The site on this target, a host attachment protein from Gammaproteobacteria, posed a problem of mixed chemistry. A helical stretch of small and nonpolar residues lay among charged side chains of both signs, so a binder had to cover greasy surface while leaving nearby charges with a partner or with water. All structures and effects on binding described here came from computational prediction, not measurement.

The target sequence was: MAKIWILAAESSRAVIYAVESRVKPLKTVESFSHPEGRELEQDMISDRPGRAFDTTGLGGRHAMGKEVDPKRHEAQVFAKRLADRLDHGRTQGDFDQLMLVAPPAFLGLLRESLNDQTLKLVSQSVDKNLVQAGEQSIRDNLFA

The starting design, a 92-residue helical minibinder, was: QEKPFDLDDLEELKRMAKYVKRVLKKLEKKGDDEFALWFTKRFYEKILARIKALEEGEEGEETEELASLRRFAGRMSYQELIRFFNRMLSSQ

The two are predicted to dock like this:
């Protein structure tokens, strides 16, 4: 019998669910908060300190400073944290099938952070931010 | 089952680079999802770096950038990568 975990995640929040059956409510295994990742969405309205707008175009690096983006770094840190947690669950035998629900860019970071053994267990991915949409929306997108 | 995307196949890499460059240009034009743009540009740059390494005959050197590219794409087919980047254009 498959032991299924679902990770529903975005850059600042995530929840791991265990699937007990197709009809019973999902069991919350763990919830995660990474407030530092929330600043990614704020950047569409305001930029780094001292830069309200960046109009230099997408192909160029800023001539005036470092190219490291702290907000993208925080998303990578959070993706690594989640990947480590999933790897631990795998080694404990907590699941043998994994489903990922995340926006495309964060899903990409998750995949970069997962080791090969955990990636092998990913049976389905949904490219949506469903962290706050509730478990019914997650079920509808995974088990239609 | 479609075969996995081959990070050692120069022609396949060049096709992917061409496709992803088009996605990148569209994301730049829309301008409404900086995270998608950042990830897509980063992927494009990794593909270009891999092409350059293969053309220069650099065998066996596993940079962190190649390792991350392999973790992201190494179990995806070419078509799955196409679908992934198409979703970048239509994501909410």
């Amino acid at each position: 019998m498959a032991k299924i975990w679902i990770l529903a995640a975005e850059s600042s929040r995530a929840v791991i669910y265990a699937v007990e059956s197709r009809v019973k409510p999902l069991k919350t295994v763990e919830s995660f908060s990474h407030p530092e990742g929330r600043e990614l969405e704020q950047d569409m309205i305001s930029d780094r300190p001292g830069r309200a707008f960046d109009t230099t175009g997408l192909g160029g690096r800023h001539a005036m400073g470092k190219e490291v983006d702290p907000k993208r770094h925080e998303a990578q840190v959070f993706a690594k944290r989640l990947a480590d947690r999933l790897d631990h669950g795998r080694t404990q035998g907590d699941f043998d099938q994994l489903m990922l629900v995340a926006p495309p860019a964060f899903l990409g970071l998750l995949r970069e952070s997962l080791n090969d053994q955990t990636l092998k267990l990913v049976s389905q991915s949904v490219d949506k931010n469903l962290v706050q949409a509730g478990e019914q929306s997650i079920r509808d997108n995974l088990f239609a | 089952q479609e075969k996995p995307f081959d990070l050692d196949d120069l022609e396949e890499l060049k096709r992917m680079a061409k496709y992803v460059k088009r996605v990148l240009k569209k994301l730049e034009k829309k301008g409404d999802d900086e995270f998608a743009l950042w990830f897509t540009k980063r992927f494009y740059e990794k593909i270009l770096a891999r092409i350059k390494a293969l053309e220069e005959g650099e065998e066996g050197e596993e940079t962190e950038e190649l390792a991350s590219l392999r973790r992201f794409a190494g179990r995806m087919s070419y078509q799955e990568l196409i679908r992934f980047f198409n979703r970048m254009l239509s994501s909410q």

Each trial was made on the best design so far, called the reference, and compared with it. Mutations always refer to the binder, and residues numbered above 100 always belong to the target.

Trial 1 made F35→E and F39→W in the second helix. F35 had rested against the target's R72, A105, F106 and L109, and F39 against A105, G108, L109 and E112. The variant was predicted to bind far less tightly than the reference. W39 kept most of the old packing and hydrogen-bonded to E112, but E35 reached only A105. A carboxylate is costly to bury, and probably covered this nonpolar patch poorly.

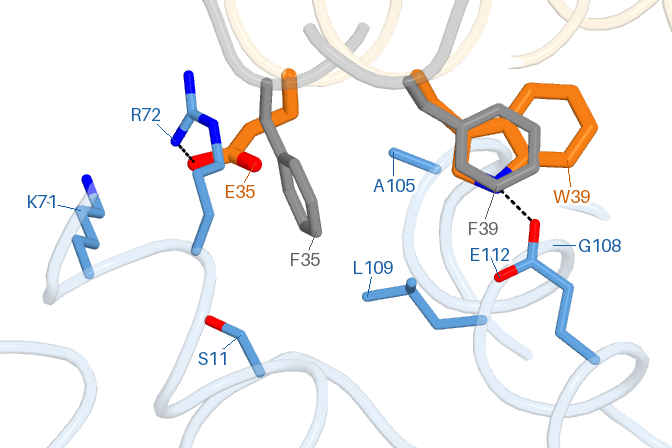
F35→E and F39→W near the target's R72, A105, L109 and E112, with old side chains gray, new ones orange and target residues blue. Throughout, dashed lines are the polar contacts of just the one model drawn; only those that persist from model to model count as bonds in the text.

Trial 2 made E34→N and F35→L. E34, in a loop, had only grazed the target's D43 and R72, while F35 covered the patch just described. The modelled hold on the target tightened, and this became the reference. N34 made a backbone hydrogen bond with the target's R72. L35 kept all of phenylalanine's partners and added the target's A75 and a backbone hydrogen bond with its E39, though binder F39 lost A105. Leucine may have fitted more snugly, but either mutation could have supplied the gain.

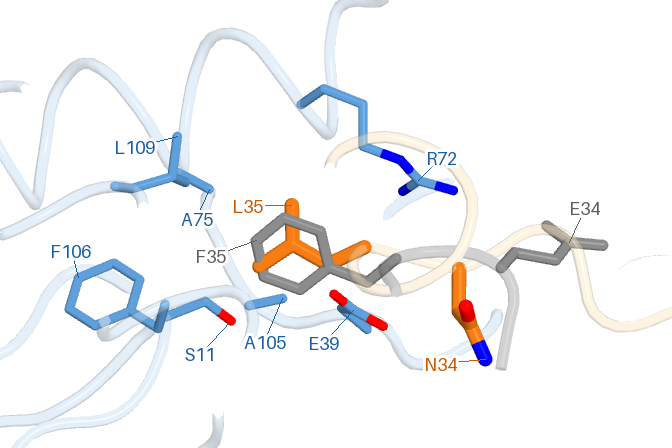
F35→L and E34→N beside the target's E39, R72, A75, A105, F106 and L109.

Trial 3 made R71→E in the third helix and M88→V in the fourth. R71 had lain against E112 and hydrogen-bonded to its backbone, and M88 had covered P104 and A105. The pair likely made a much looser binder. E71 lost the hydrogen bond, V88 lost A105, and the binder's F72 and M76 each gave up an interaction with R111. Placing acid against acid plausibly hurt, as might the shorter reach of valine.

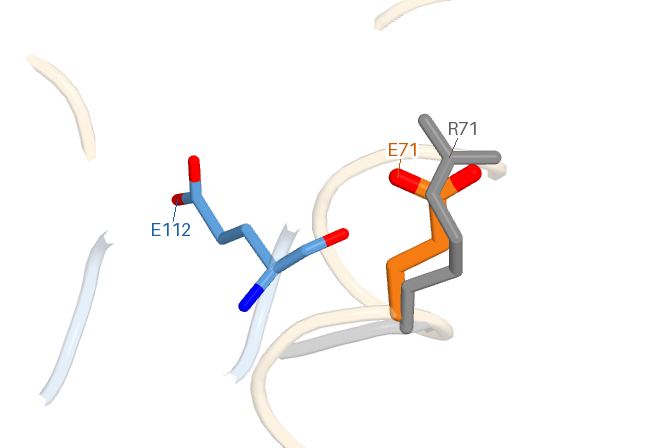
R71→E beside the target's E112, with the old binder laid onto the new pose.

Trial 4 made F39→H and K46→E. F39 had packed against G108, L109 and E112, and K46 had formed a salt bridge with E112. The reference was predicted to remain the better binder by far. The variant could not be placed reliably, leaving only chemistry to go on: histidine is more polar than phenylalanine, and E46 would repel its former partner.

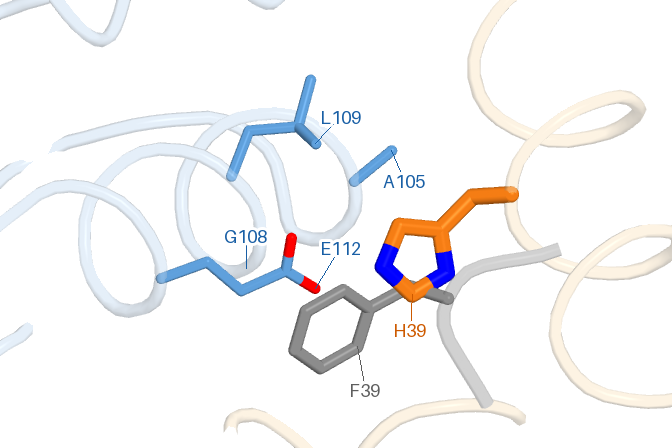
F39→H with the target's A105, G108, L109 and E112.

Trial 5 made A36→I and R75→I. A36 had just brushed A105, while the binder's R75 had paired with D116 and lain along L119 and the like-charged K120. When both were introduced, computed binding was greatly weakened. I36 gained nothing, I75 kept only L119, and binder F72 lost its backbone hydrogen bond with R111. The missing polar contacts may have mattered in this setting, but so may the added bulk at 36.

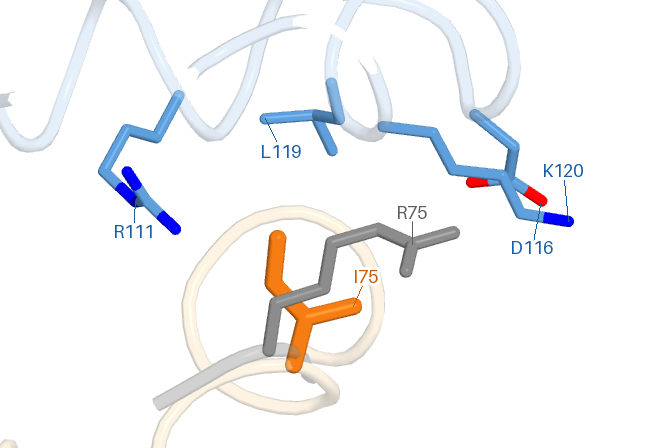
R75→I among the target's R111, D116, L119 and K120.

Trial 6 made E45→D and R71→Q. The binder's E45 had formed a salt bridge with the target's K66, and its R71 had engaged E112. This variant was expected to bind less tightly than the reference. D45, one carbon shorter, made no lasting contact. Q71 stayed against E112 but hydrogen-bonded to the backbone of L114 instead. Losing an ion pair, or a positive charge beside E112, could explain the decline.

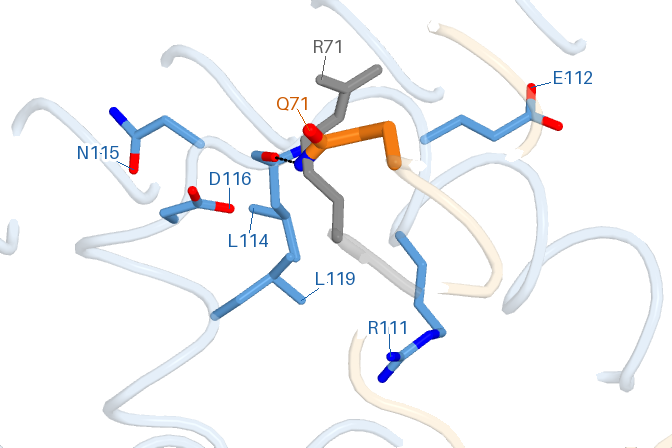
R71→Q near the target's R111, E112, L114 and D116.

Trial 7 made R75→M and R87→K. Each arginine had formed a salt bridge, R75 with D116 and R87 with D127. With these mutations the predicted grip loosened. K87 preserved its bridge and added P104, whereas M75 lost steady contact with the target altogether, making it the more likely cause.

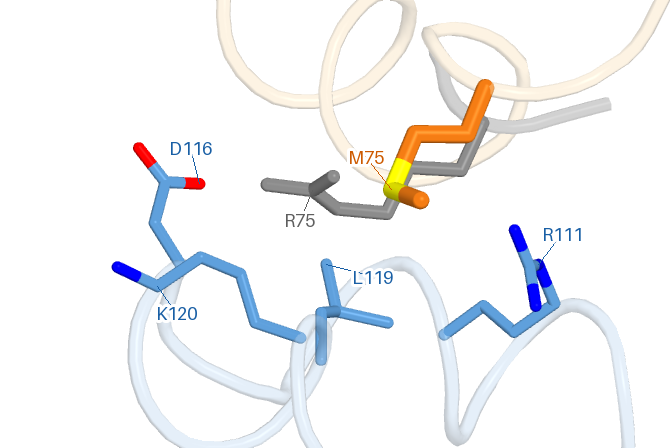
R75→M with the target's R111, D116, L119 and K120.

Trial 8 made R42→K and S68→Y. R42 had been salt-bridged to E112, which S68 scarcely reached. The result was likely a far looser binder, and its position on the target was uncertain. Lysine keeps the charge but lacks arginine's broad hydrogen-bonding head, and tyrosine might have crowded the space around E112.

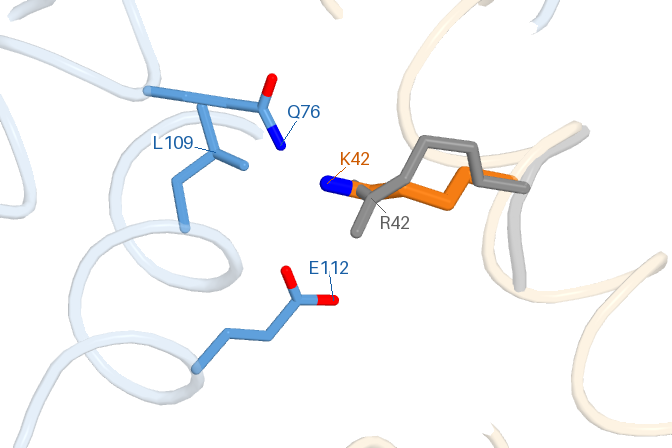
R42→K near the target's Q76, L109 and E112, with the variant laid onto the earlier design's pose.

Trial 9 made F72→W and R75→E. The binder's F72 had covered G108, R111 and E112, with a backbone hydrogen bond to R111, and its R75 had paired with D116. The prediction left the reference far ahead, and no convincing complex emerged. A larger ring may not have fitted, and E75 would have brought negative charge toward D116.

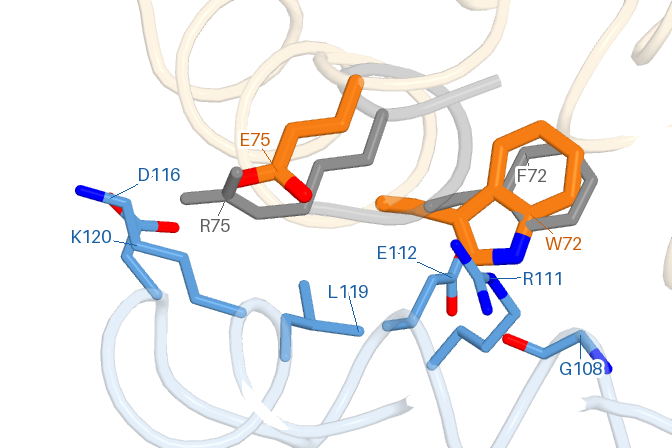
F72→W and R75→E with the target's G108, R111, E112, D116 and L119.

Trial 10 made R71→E and R75→Y, replacing the arginines that had engaged E112 and D116. Modelled binding was sharply weakened. Y75 hydrogen-bonded to D116 and kept L119 and K120, and binder G74 gained a backbone hydrogen bond with R111. E71 again lay against E112 without a hydrogen bond. Its presence in two large losses suggested charge repulsion, although it was never tested alone.

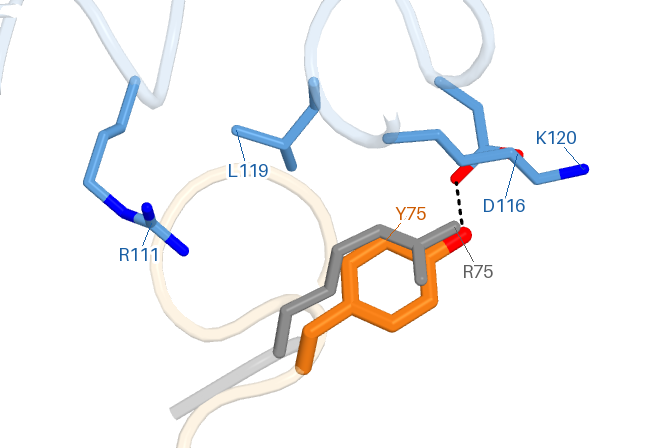
R75→Y beside the target's R111, D116, L119 and K120.

Trial 11 made L35→E and R42→Q. L35 had filled the patch around A105, F106 and L109, and R42 had paired with E112. The variant was predicted to bind much more weakly than the reference. It had no dependable pose, but as in trial 1 an acid had replaced a buried hydrophobic residue, and neutral glutamine could not supply a salt bridge.

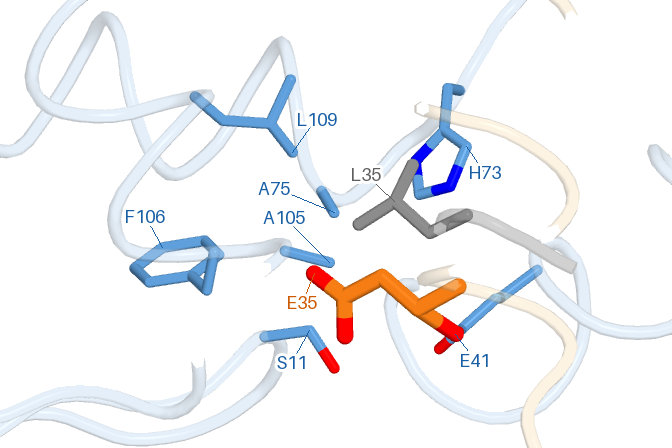
L35→E with the target's A75, A105, F106 and L109.

Trial 12 made F72→N and R87→S. The binder's F72 had spanned G108, R111 and E112, and its R87 had been bridged to D127. The computed hold tightened, and both mutations were carried forward. N72 still packed against G108 and R111 and now hydrogen-bonded to the backbone of G108, while S87 touched P104 and hydrogen-bonded to D127. The binder's S68 gained a hydrogen bond to E112, its R71 reached R111 and moved its hydrogen bond to the L114 backbone, and its M76 left R111. Glycine leaves its backbone accessible, so a small amide may have suited this spot.

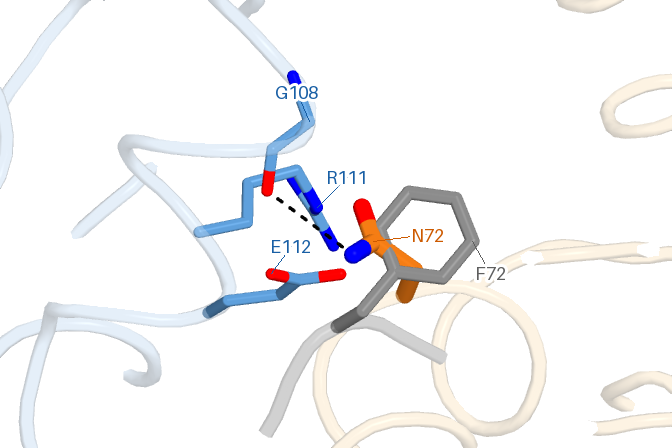
F72→N against the target's G108, R111 and E112.

Trial 13 made W38→S and F39→S. W38 had rested on the target's R72, Q76 and L109, and F39 on G108, L109 and E112. The pair likely made the binder far looser, and no binding mode could be trusted. Removing both rings presumably left L109 and its surroundings uncovered.

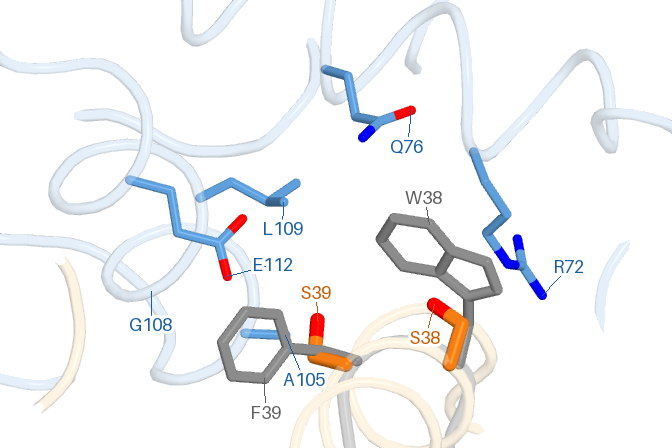
W38→S and F39→S near the target's R72, Q76, G108 and L109, with the variant laid onto the earlier design's pose.

Trial 14 made R75→Q and F84→N. In this reference the binder's R75 touched only L119, and its F84 lay on P104. The reference was expected to stay much the stronger binder. The variant's placement was unresolved, but both mutations put polar amides where the contacts had been nonpolar. F84 may also have supported the binder's own fold.

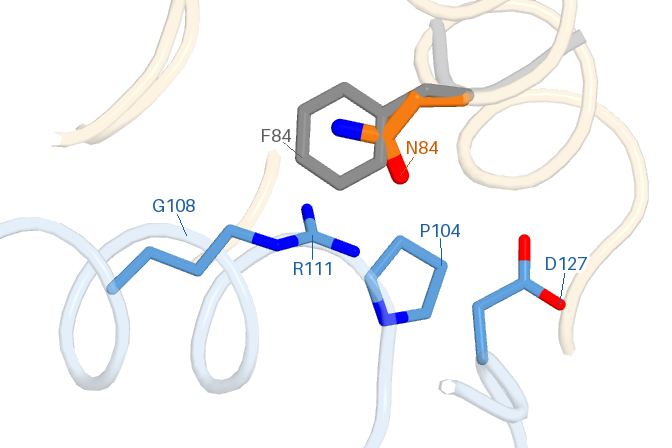
F84→N near the target's P104, G108, R111 and D127.

Trial 15 made F39→Y and F84→V, changing the rings that had covered G108, L109 and E112, and P104, respectively. Predicted binding was greatly weakened. Y39 added A105 and a hydrogen bond to E112, but V84 only skimmed P104 and D127. The binder's S68 and N72 lost their hydrogen bonds to E112 and G108. Uncovering P104 may have cost more than the new contacts returned, or the hydroxyl may have disturbed its neighbors.

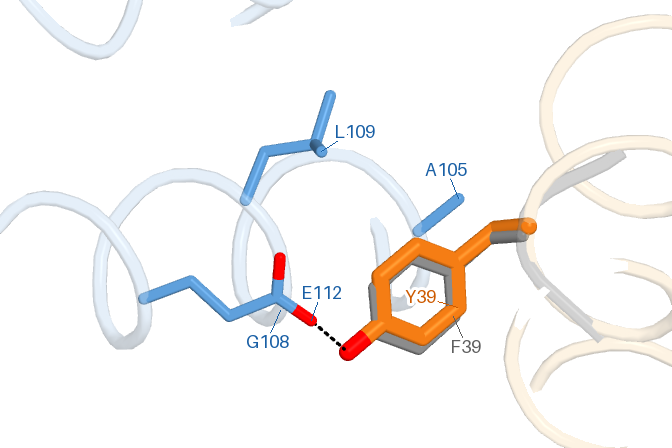
F39→Y with the target's A105, G108, L109 and E112.

Trial 16 made N34→K and N72→F. The binder's N34 had made a backbone hydrogen bond with the target's R72, and its N72 had bonded to the G108 backbone. The variant was computed to bind less tightly than the reference. K34 kept its bond and packed against the target's R72, a like charge. Restoring phenylalanine removed the bond to G108 and undid the rearrangement of binder S68, R71 and M76 seen in trial 12. This supported a role for N72, though K34 could have shared the blame.

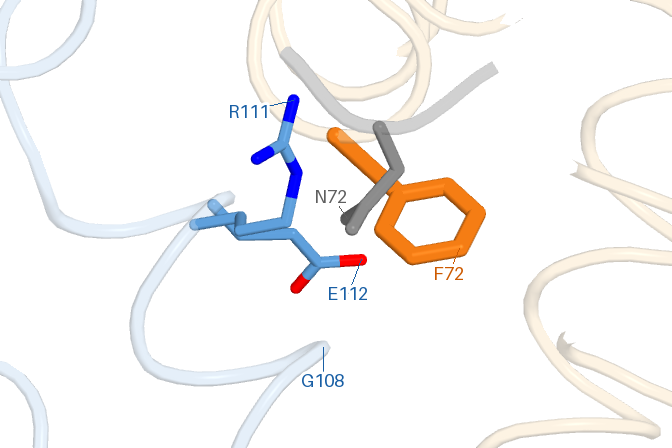
N72→F against the target's G108, R111 and E112.

Trial 17 made F39→M and M88→I. F39 had lain over G108 and L109, and M88 over P104 and A105. The predicted hold loosened drastically, with no credible docking. Both replacements were hydrophobic, so shape probably mattered: methionine lacks a flat face, and isoleucine branches close to the backbone.

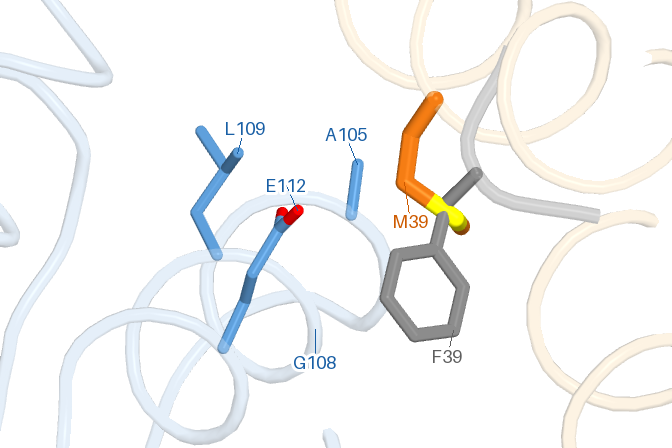
F39→M with the target's A105, G108, L109 and E112.

Trial 18 made S68→M and R75→V. S68 had hydrogen-bonded to E112, and the binder's R75 had touched only L119. The pair likely made a tighter binder and became the reference. M68 packed against E112, V75 kept L119, and binder N72 gained a hydrogen bond to R111. Valine may have sufficed because arginine no longer held its salt bridge, unlike in trial 5, though M68 could equally have driven the gain.

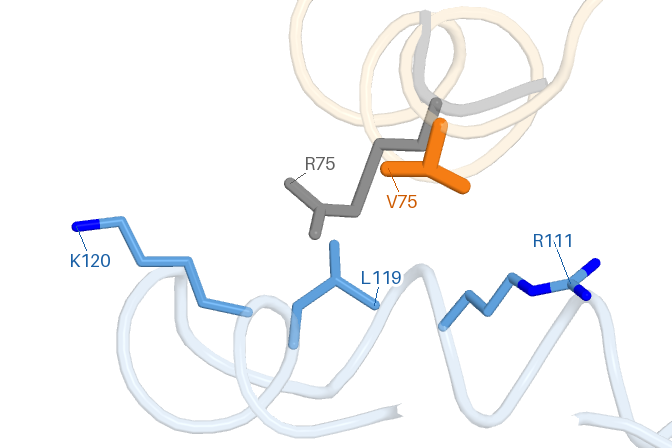
R75→V near the target's R111, L119 and K120.

That design was the best overall, with a confidently modelled interface and far better predicted binding than the start. It carried E34→N, F35→L, S68→M, F72→N, R75→V and R87→S.

Its sequence was: QEKPFDLDDLEELKRMAKYVKRVLKKLEKKGDDNLALWFTKRFYEKILARIKALEEGEEGEETEELAMLRRNAGVMSYQELIRFFNSMLSSQ

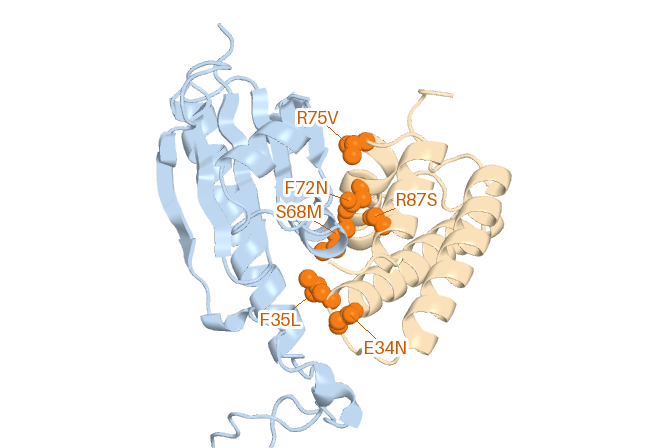
The whole final complex, with the target pale blue, the binder pale orange and side chains that differ from the start as orange spheres.

Because mutations came in pairs, the preferences at single positions remained inferences. The predictions favored a nonpolar center, with the binder's L35, W38 and F39 over the surface from A105 to L109, and its F84 and M88 on P104. Around this they favored positive charge facing the target's acids: binder R42 and K46 paired with E112, and binder R71 ended up lying against E112 and paired with D116. The binder's D33, never varied, paired with the target's K71 and R72.

At the edges, the favored designs had small polar residues at binder positions 34, 72 and 87, hydrogen-bonding to the target's R72, G108 and D127 respectively, and nonpolar ones at 68 and 75 against E112 and L119. The predictions argued against acids at binder positions 35, 46 and 71, against replacing R42, and against shrinking the side chains at 38 and 84 or branching the one at 88. Every variant that replaced F39, even with another aromatic, was predicted to bind far more weakly.